The target is UPF0434 protein GX100_03340.

Target sequence: MMINDGLLKILACPACHESVRVEGEKIVCTGCGRRYPIRDGIPIMLLDEAELPGEGPSGAAGASTDPDTETKVS

Starting minibinder sequence: SSLKDRAKDFIKRLEKFIKKAKKSKDAKAIKREMKRLLREMRDLLKAAKLSKNGKEALELLEEEGLKKIVEAQNAVNEQEARAAANQ

Predicted complex (target, then binder):
């Protein structure tokens, strides 16, 4: 595994600057919950690559979390 | 050996990019270049893993290369934060 504790110490969430942790093939911000991909062992720590908490088609606050397994949101 | 030279050259290009990003006012161009560098590192890692003489290049990329690509991304993110603060 290429991402060790030394590397994690220099990683920070680009959105909120909180610490991060590794979960599978993602790096997850401990503050805001944004998820950043790891591609071929390389952490991709860019804001426009982040998956917001509740990732998937929608993870926004409540209002659109309820597609009922369908994409009929509006 | 030539993969090791490519890895060393790539790391030097990352160092130059970090300096460029810290001075740049063009966030879009810097981000685009950062994404290209990320793809190049991925391609180099794949080439090193497939080559029977790629072990030294792989070690260099996994140690120095990985730290530098993270530093480069930090520089890009800091540049974006500065640009936003000046709005």
């Amino acid at each position: 595994m290429m991402i060790n504790d030394g590397l994690l110490k220099i990683l920070a969430c680009p959105a909120c600057h909180e610490s991060v942790r590794v979960e599978g093939e993602k790096i997850v911000c401990t503050g805001c919950g944004r998820r950043y991909p790891i591609r071929d062992g390389i952490p991709i720590m860019l804001l426009d690559e982040a998956e917001l908490p509740g990732e998937g088609p929608s993870g926004a606050a409540g209002a659109s979390t309820d597609p009922d397994t369908e994409t009929k949101v509006s | 050996s030539s993969l090791k030279d490519r890895a060393k050259d790539f790391i030097k290009r990352l160092e130059k990019f970090i300096k460029k990003a810290k001075k740049s006012k063009d966030a879009k161009a810097i981000k685009r270049e950062m994404k290209r560098l990320l793809r190049e590192m991925r391609d180099l890692l794949k080439a090193a893993k497939l080559s029977k003489n790629g072990k030294e290049a792989l070690e260099l990329l996994e140690e120095e290369g990985l730290k530098k690509i993270v530093e480069a991304q930090n520089a890009v993110n800091e540049q974006e934060a500065r640009a936003a603060a000046n709005q």

Nothing here was measured: all structures and all effects on binding are computed predictions.

## Candidate 1

Problem: Binder Lys35, on helix 2, lies against target Leu46 and forms salt bridges with target Asp48 and Glu49. Binder Leu66, on helix 3, touches target Met2 and Leu7. What does Lys35Val + Leu66Arg do?

Solution: The pair is predicted to weaken binding, so the starting design remains the running best. Val35 has no lasting contact, while Arg66 touches target Met1 and Leu7 and hydrogen-bonds to the Met2 backbone. A large charged residue may suit this hydrophobic patch poorly, but neither mutation is isolated.

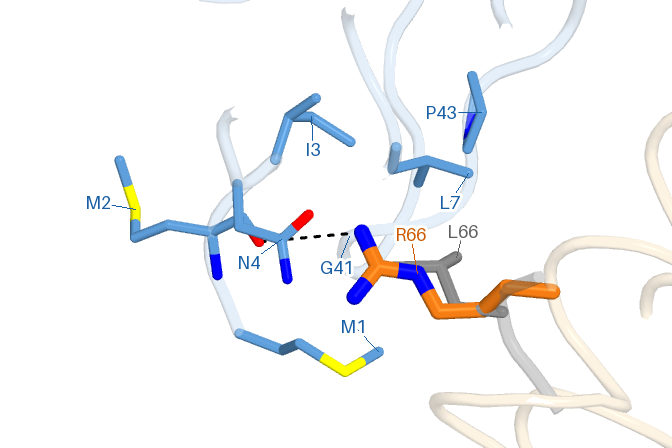
Leu66Arg near target Met1, Met2 and Leu7, with the old side chain gray, the new one orange and target residues blue. Only one of the repeated predictions is pictured each time, with dashes for its possible hydrogen bonds; some don't hold up in repeat predictions, and the text doesn't count them.

## Candidate 2

Problem: Binder Glu80, on helix 3, only grazes target Leu47. How does Glu80Lys fare?

Solution: Predicted binding is essentially unchanged, and the mutation is dropped. Lys80 forms a salt bridge with target Asp48, but binder Lys35 loses its own bridge to that residue. Gains and losses may simply cancel.

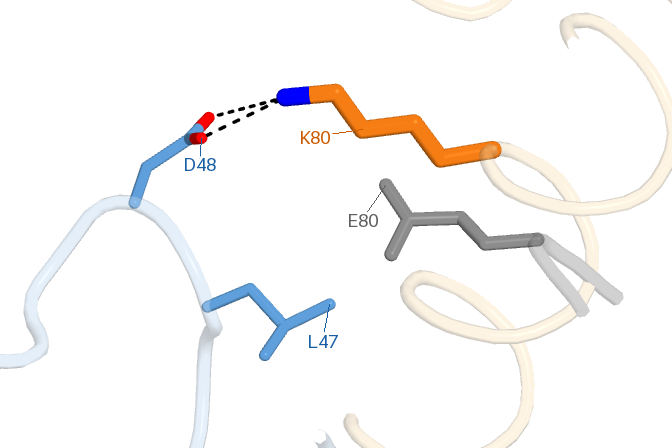
Glu80Lys with target Leu47 and Asp48.

## Candidate 3

Problem: Binder Gln73, on helix 3, hydrogen-bonds to the backbone of target Pro43 and Met45 and rests against Met45 and Leu46. What follows from Gln73Arg?

Solution: This is predicted to weaken binding severely and is discarded. The complex cannot be modelled reliably, so the new contacts are unknown. Arginine may be too long for a site so close to the target backbone.

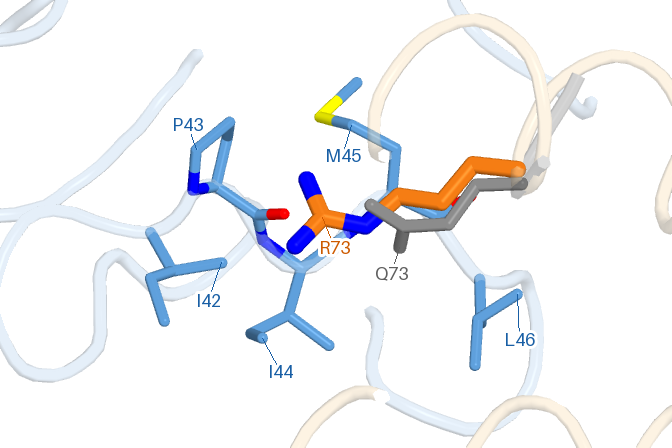
Gln73Arg, laid onto the earlier design's pose, with target Pro43 through Leu46.

## Candidate 4

Problem: Binder Met34, on helix 2, sits against target Leu46. Binder Asn77, on helix 3, touches target Pro14 and hydrogen-bonds to the Met45 backbone. What does Met34Trp + Asn77Tyr do?

Solution: The two are predicted to weaken binding, and neither is kept. Trp34 hardly reaches target Leu46. Tyr77 meets target Pro14 and His17 but lacks the backbone hydrogen bond. Either loss could be responsible.

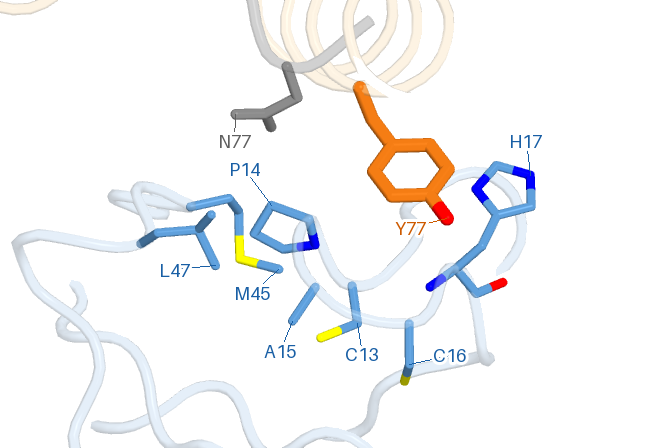
Asn77Tyr with target Pro14, His17 and Met45.

## Candidate 5

Problem: Binder Lys35 still contacts target Leu46, Asp48 and Glu49. What happens with Lys35Ile alone?

Solution: Binding is predicted to stay about level, and the running best stands. Ile35 makes no persistent contact, while binder Gln73, Val76 and Asn77 each gain one. The lysine's salt bridges appear dispensable, perhaps because water competes for exposed charges.

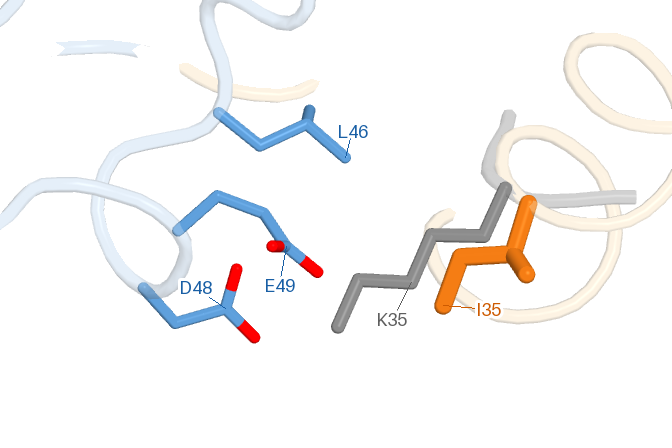
Lys35Ile with target Leu46, Asp48 and Glu49.

## Candidate 6

Problem: Binder Gln73 bonds to the backbone of target Pro43 and Met45 and touches Met45 and Leu46. What is the effect of Gln73Glu?

Solution: Gln73Glu is predicted to strengthen binding and enters the running best. Glu73 keeps the hydrogen bond to target Met45, gives up the one to Pro43, and lies along Ile44, Met45 and Leu46. Binder Val76 now meets target Leu46, and binder Asn77 touches target Leu47 and bonds to its backbone. Glutamate has glutamine's length, and its carboxylate probably makes a better partner for a backbone NH.

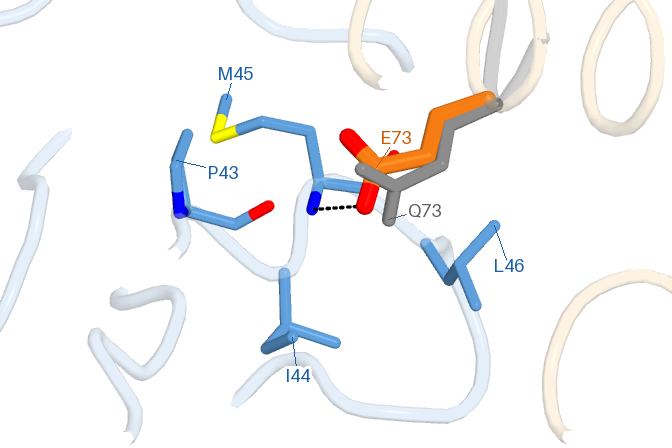
Gln73Glu with target Pro43 through Leu46, the old binder laid onto the new pose.

## Candidate 7

Problem: Binder Leu45, on helix 2, leans on target Ile42. How does Leu45Phe compare?

Solution: The aromatic ring is predicted to weaken binding, so leucine stays. Phe45 touches both Met2 and Ile42 of the target, and the contacts do not explain the setback.

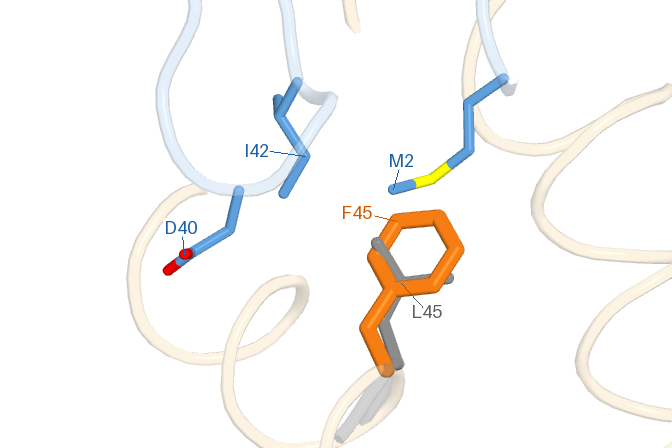
Leu45Phe with target Met2, Asp40 and Ile42.

## Candidate 8

Problem: On binder helix 3, Ile69 brushes target Ile42 and Pro43, and Val76 rests on target Leu46. What does Ile69Gln + Val76Ile do?

Solution: Together they are predicted to weaken binding sharply, and both are dropped. Gln69 hydrogen-bonds to the backbone of target Pro43, Ile76 still touches target Leu46, and binder Leu66 loses target Ile42. A polar residue at 69 might disturb hydrophobic packing, or Ile76 might crowd its site; this candidate cannot separate the two.

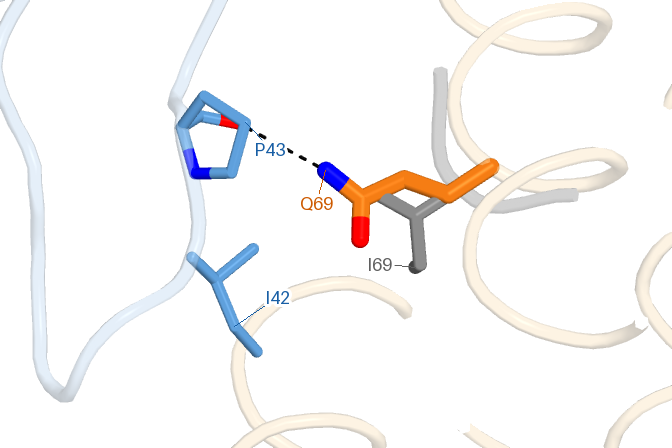
Ile69Gln with target Ile42 and Pro43.

## Candidate 9

Problem: Binder Leu66 now contacts target Leu7 and Ile42. What comes of Leu66Ser?

Solution: Serine is predicted to strengthen binding and joins Glu73 in the running best. Ser66 touches target Met2 and Leu7, and binder Met41, on helix 2, also gains contact with Met2. The smaller side chain probably leaves room for that methionine to settle between the binder helices.

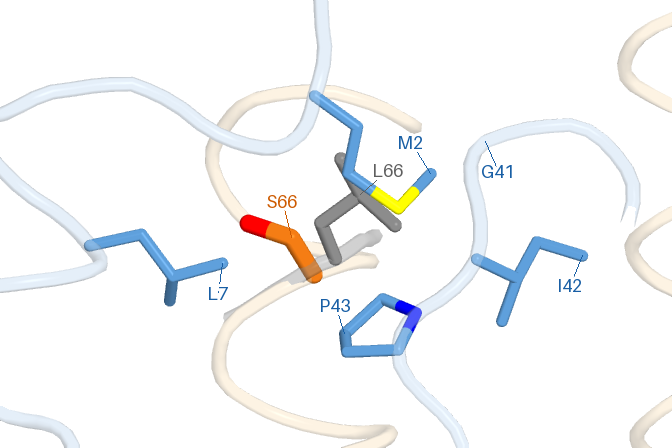
Leu66Ser with target Met2, Leu7 and Ile42.

## Candidate 10

Problem: With Ser66 in place, binder Leu45 touches target Met2 and Ile42. What does Leu45Phe do in this setting?

Solution: Once again it is predicted to weaken binding and is set aside. Phe45 keeps target Met2 but loses Ile42, and new salt bridges from binder Lys35, Arg42 and Lys46 do not compensate. Both results suggest that a rigid ring fits here less well than leucine.

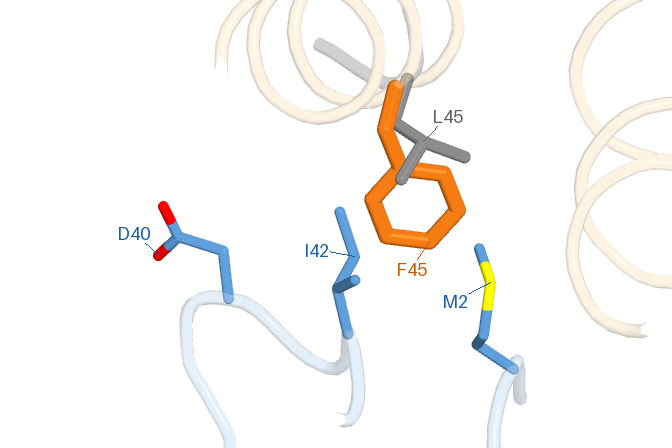
Leu45Phe beside target Met2, Asp40 and Ile42.

## Candidate 11

Problem: Binder Glu62, on helix 3, lies against target Met1 and Met2 and hydrogen-bonds to the Met1 backbone. What is expected of Glu62Pro?

Solution: Proline is predicted to weaken binding greatly, so Glu62 remains. Pro62 touches only target Met2, and binder Ser66 loses that residue. The hold on target Met1 is gone, and proline, lacking a backbone NH, may also distort the helix.

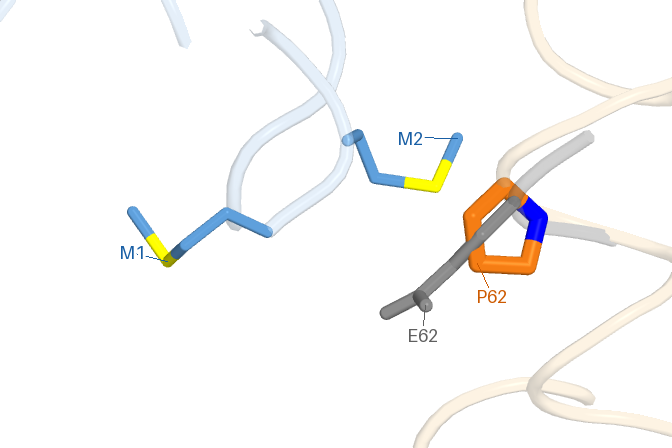
Glu62Pro with target Met1 and Met2, the old binder laid onto the new pose.

## Candidate 12

Problem: Binder Lys16, on helix 1, has no regular contact with the target, and binder Lys35 now only skims target Glu49. What does Lys16Arg + Lys35Asn do?

Solution: This pair is predicted to strengthen binding, and both mutations pass into the running best. Neither new residue touches the target consistently, and binder Lys31 stops packing against target Asp48, though their salt bridge remains. The contacts offer no explanation, and neither mutation can be credited alone.

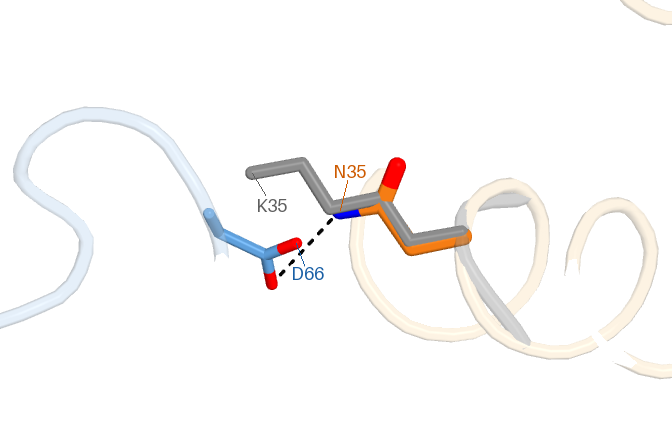
Lys35Asn with target Asp66, the old binder laid onto the new pose.

## Candidate 13

Problem: Binder Lys31, on helix 2, forms a salt bridge with target Asp48, and binder Glu62 touches target Met1 and Met2. How does Lys31Leu + Glu62Asn fare?

Solution: The combination is predicted to weaken binding by a wide margin and is rejected. Leu31 lies against target Asp48 but cannot pair with its charge, and the shorter Asn62 reaches only target Met2. Either loss, or both, may account for the drop.

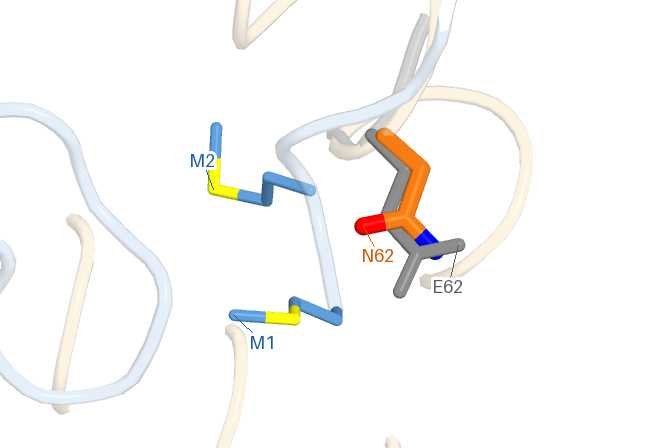
Glu62Asn with target Met1 and Met2.

## Candidate 14

Problem: Binder Leu45 contacts target Met2 and Ile42, while binder Ser66 contacts target Met2 and Leu7. What results from Leu45Ser + Ser66Asp?

Solution: These mutations are predicted to weaken binding substantially, leaving the running best as it is. Ser45 merely grazes target Met1, and Asp66 touches target Met1 and Leu7. Neither holds target Met2, and binder Met41 loses it too. Removing a hydrophobic side chain while adding a charge probably dismantles the methionine's pocket, though each mutation's share is unknown.

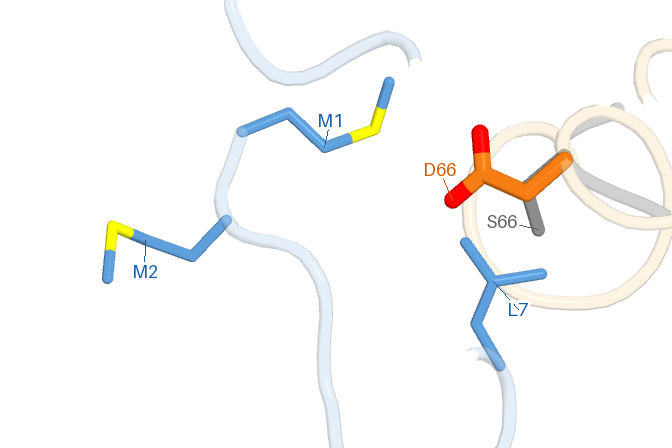
Ser66Asp with target Met1, Met2 and Leu7.

## Candidate 15

Problem: Binder Leu45 touches target Met2 and Ile42. Binder Glu73 runs along target Ile44, Met45 and Leu46 and bonds to the Met45 backbone. What does Leu45Phe + Glu73Val do?

Solution: The pair is predicted to weaken binding drastically and is not kept. No dependable pose emerges. Phe45 was already unfavorable in earlier designs, and valine's side chain cannot make the hydrogen bond, so both may contribute.

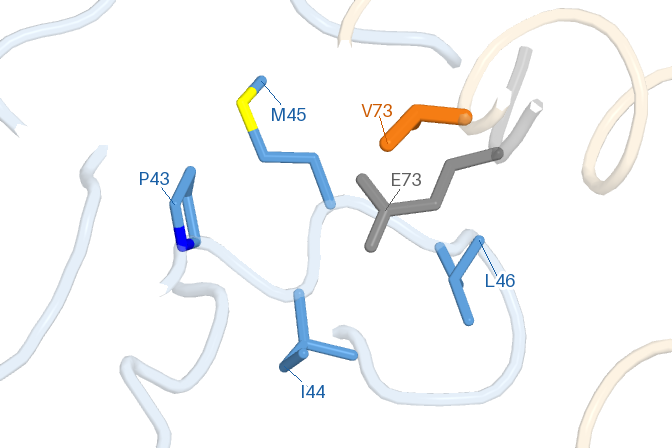
Glu73Val with target Pro43 through Leu46.

## Candidate 16

Problem: Binder Glu62 rests against target Met1 and Met2. What does the charge reversal Glu62Lys bring?

Solution: It is predicted to weaken binding, and glutamate is retained. Lys62 scarcely touches target Met2 and loses Met1. Proline and asparagine also lacked that Met1 contact, suggesting that glutamate's reach and negative charge suit the target's amino terminus.

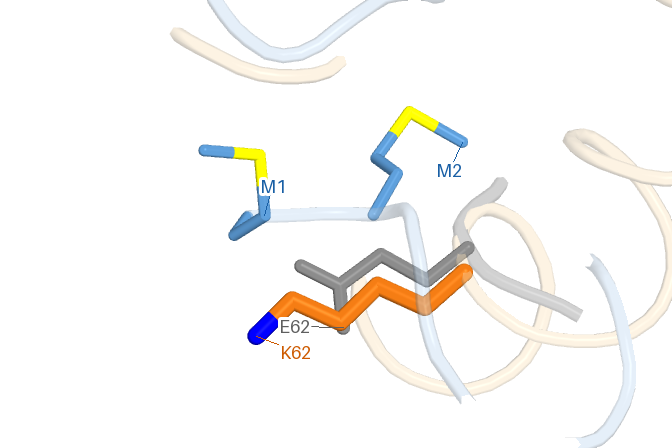
Glu62Lys with target Met1 and Met2.

## Candidate 17

Problem: Binder Leu61, on helix 3, makes only glancing contact with target Met2. What happens with Leu61Asn?

Solution: Asparagine is predicted to weaken binding, so Leu61 stays. Asn61 touches target Met2 just as lightly, leaving the result unexplained by contacts. Leucine may instead support the binder's fold, since it favors helices more than asparagine does.

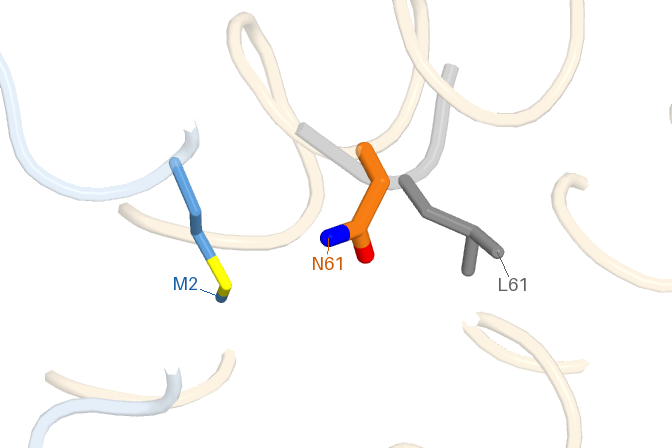
Leu61Asn with target Met2.

## Candidate 18

Problem: Binder Ser66 sits against target Met2 and Leu7. What does Ser66Leu, which restores the starting residue, do now?

Solution: The reversal is predicted to weaken binding, and serine is kept. Leu66 touches target Leu7 and Ile42 but not Met2, and binder Met41, Leu45 and Glu62 all lose Met2 as well. This supports the inference that a bulky residue at 66 displaces the methionine.

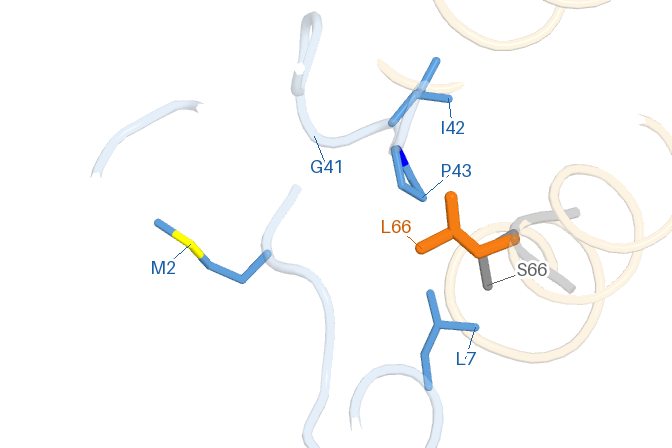
Ser66Leu with target Met2, Leu7 and Ile42.

## What the target wants

The best design overall is candidate 12, carrying Lys16Arg + Lys35Asn + Leu66Ser + Gln73Glu. Its interface is modelled with confidence, and it is predicted to bind far more strongly than the starting design.

Final sequence: SSLKDRAKDFIKRLERFIKKAKKSKDAKAIKREMNRLLREMRDLLKAAKLSKNGKEALELLEEEGSKKIVEAENAVNEQEARAAANQ

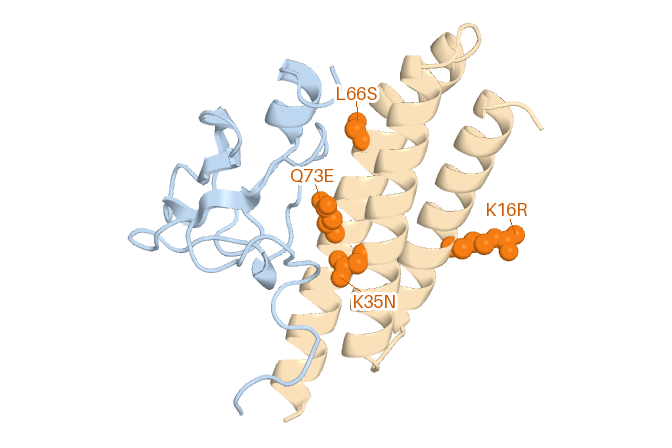
The whole final complex, with the target pale blue, the binder pale orange and the side chains that differ from the start as orange spheres.

The predictions favor a binder whose helices 2 and 3 grip two areas. Along the target loop from Ile42 to Met45 and on to Leu47, they favor glutamate at binder position 73 and, less certainly, asparagine at 77, both hydrogen-bonding to the backbone. Hydrophobic binder residues Met34, Leu38 and Val76 cover target Ile44 and Leu46. Around target Met2, they favor a small, uncharged serine at binder position 66, leucine at 45 and glutamate at 62, with Met41 completing the pocket and Leu61 retained nearby. Binder Val70 covers target Leu11, and binder Lys31 pairs with target Asp48, although neither is tested alone.

The predictions argue against arginine at binder position 73, phenylalanine at 45, leucine at 66, proline or lysine at 62, and asparagine at 61. Salt bridges from binder positions 35 and 80 bring no clear predicted benefit, so the fit around target Met2 and the hydrogen bonds to the target backbone appear to matter more.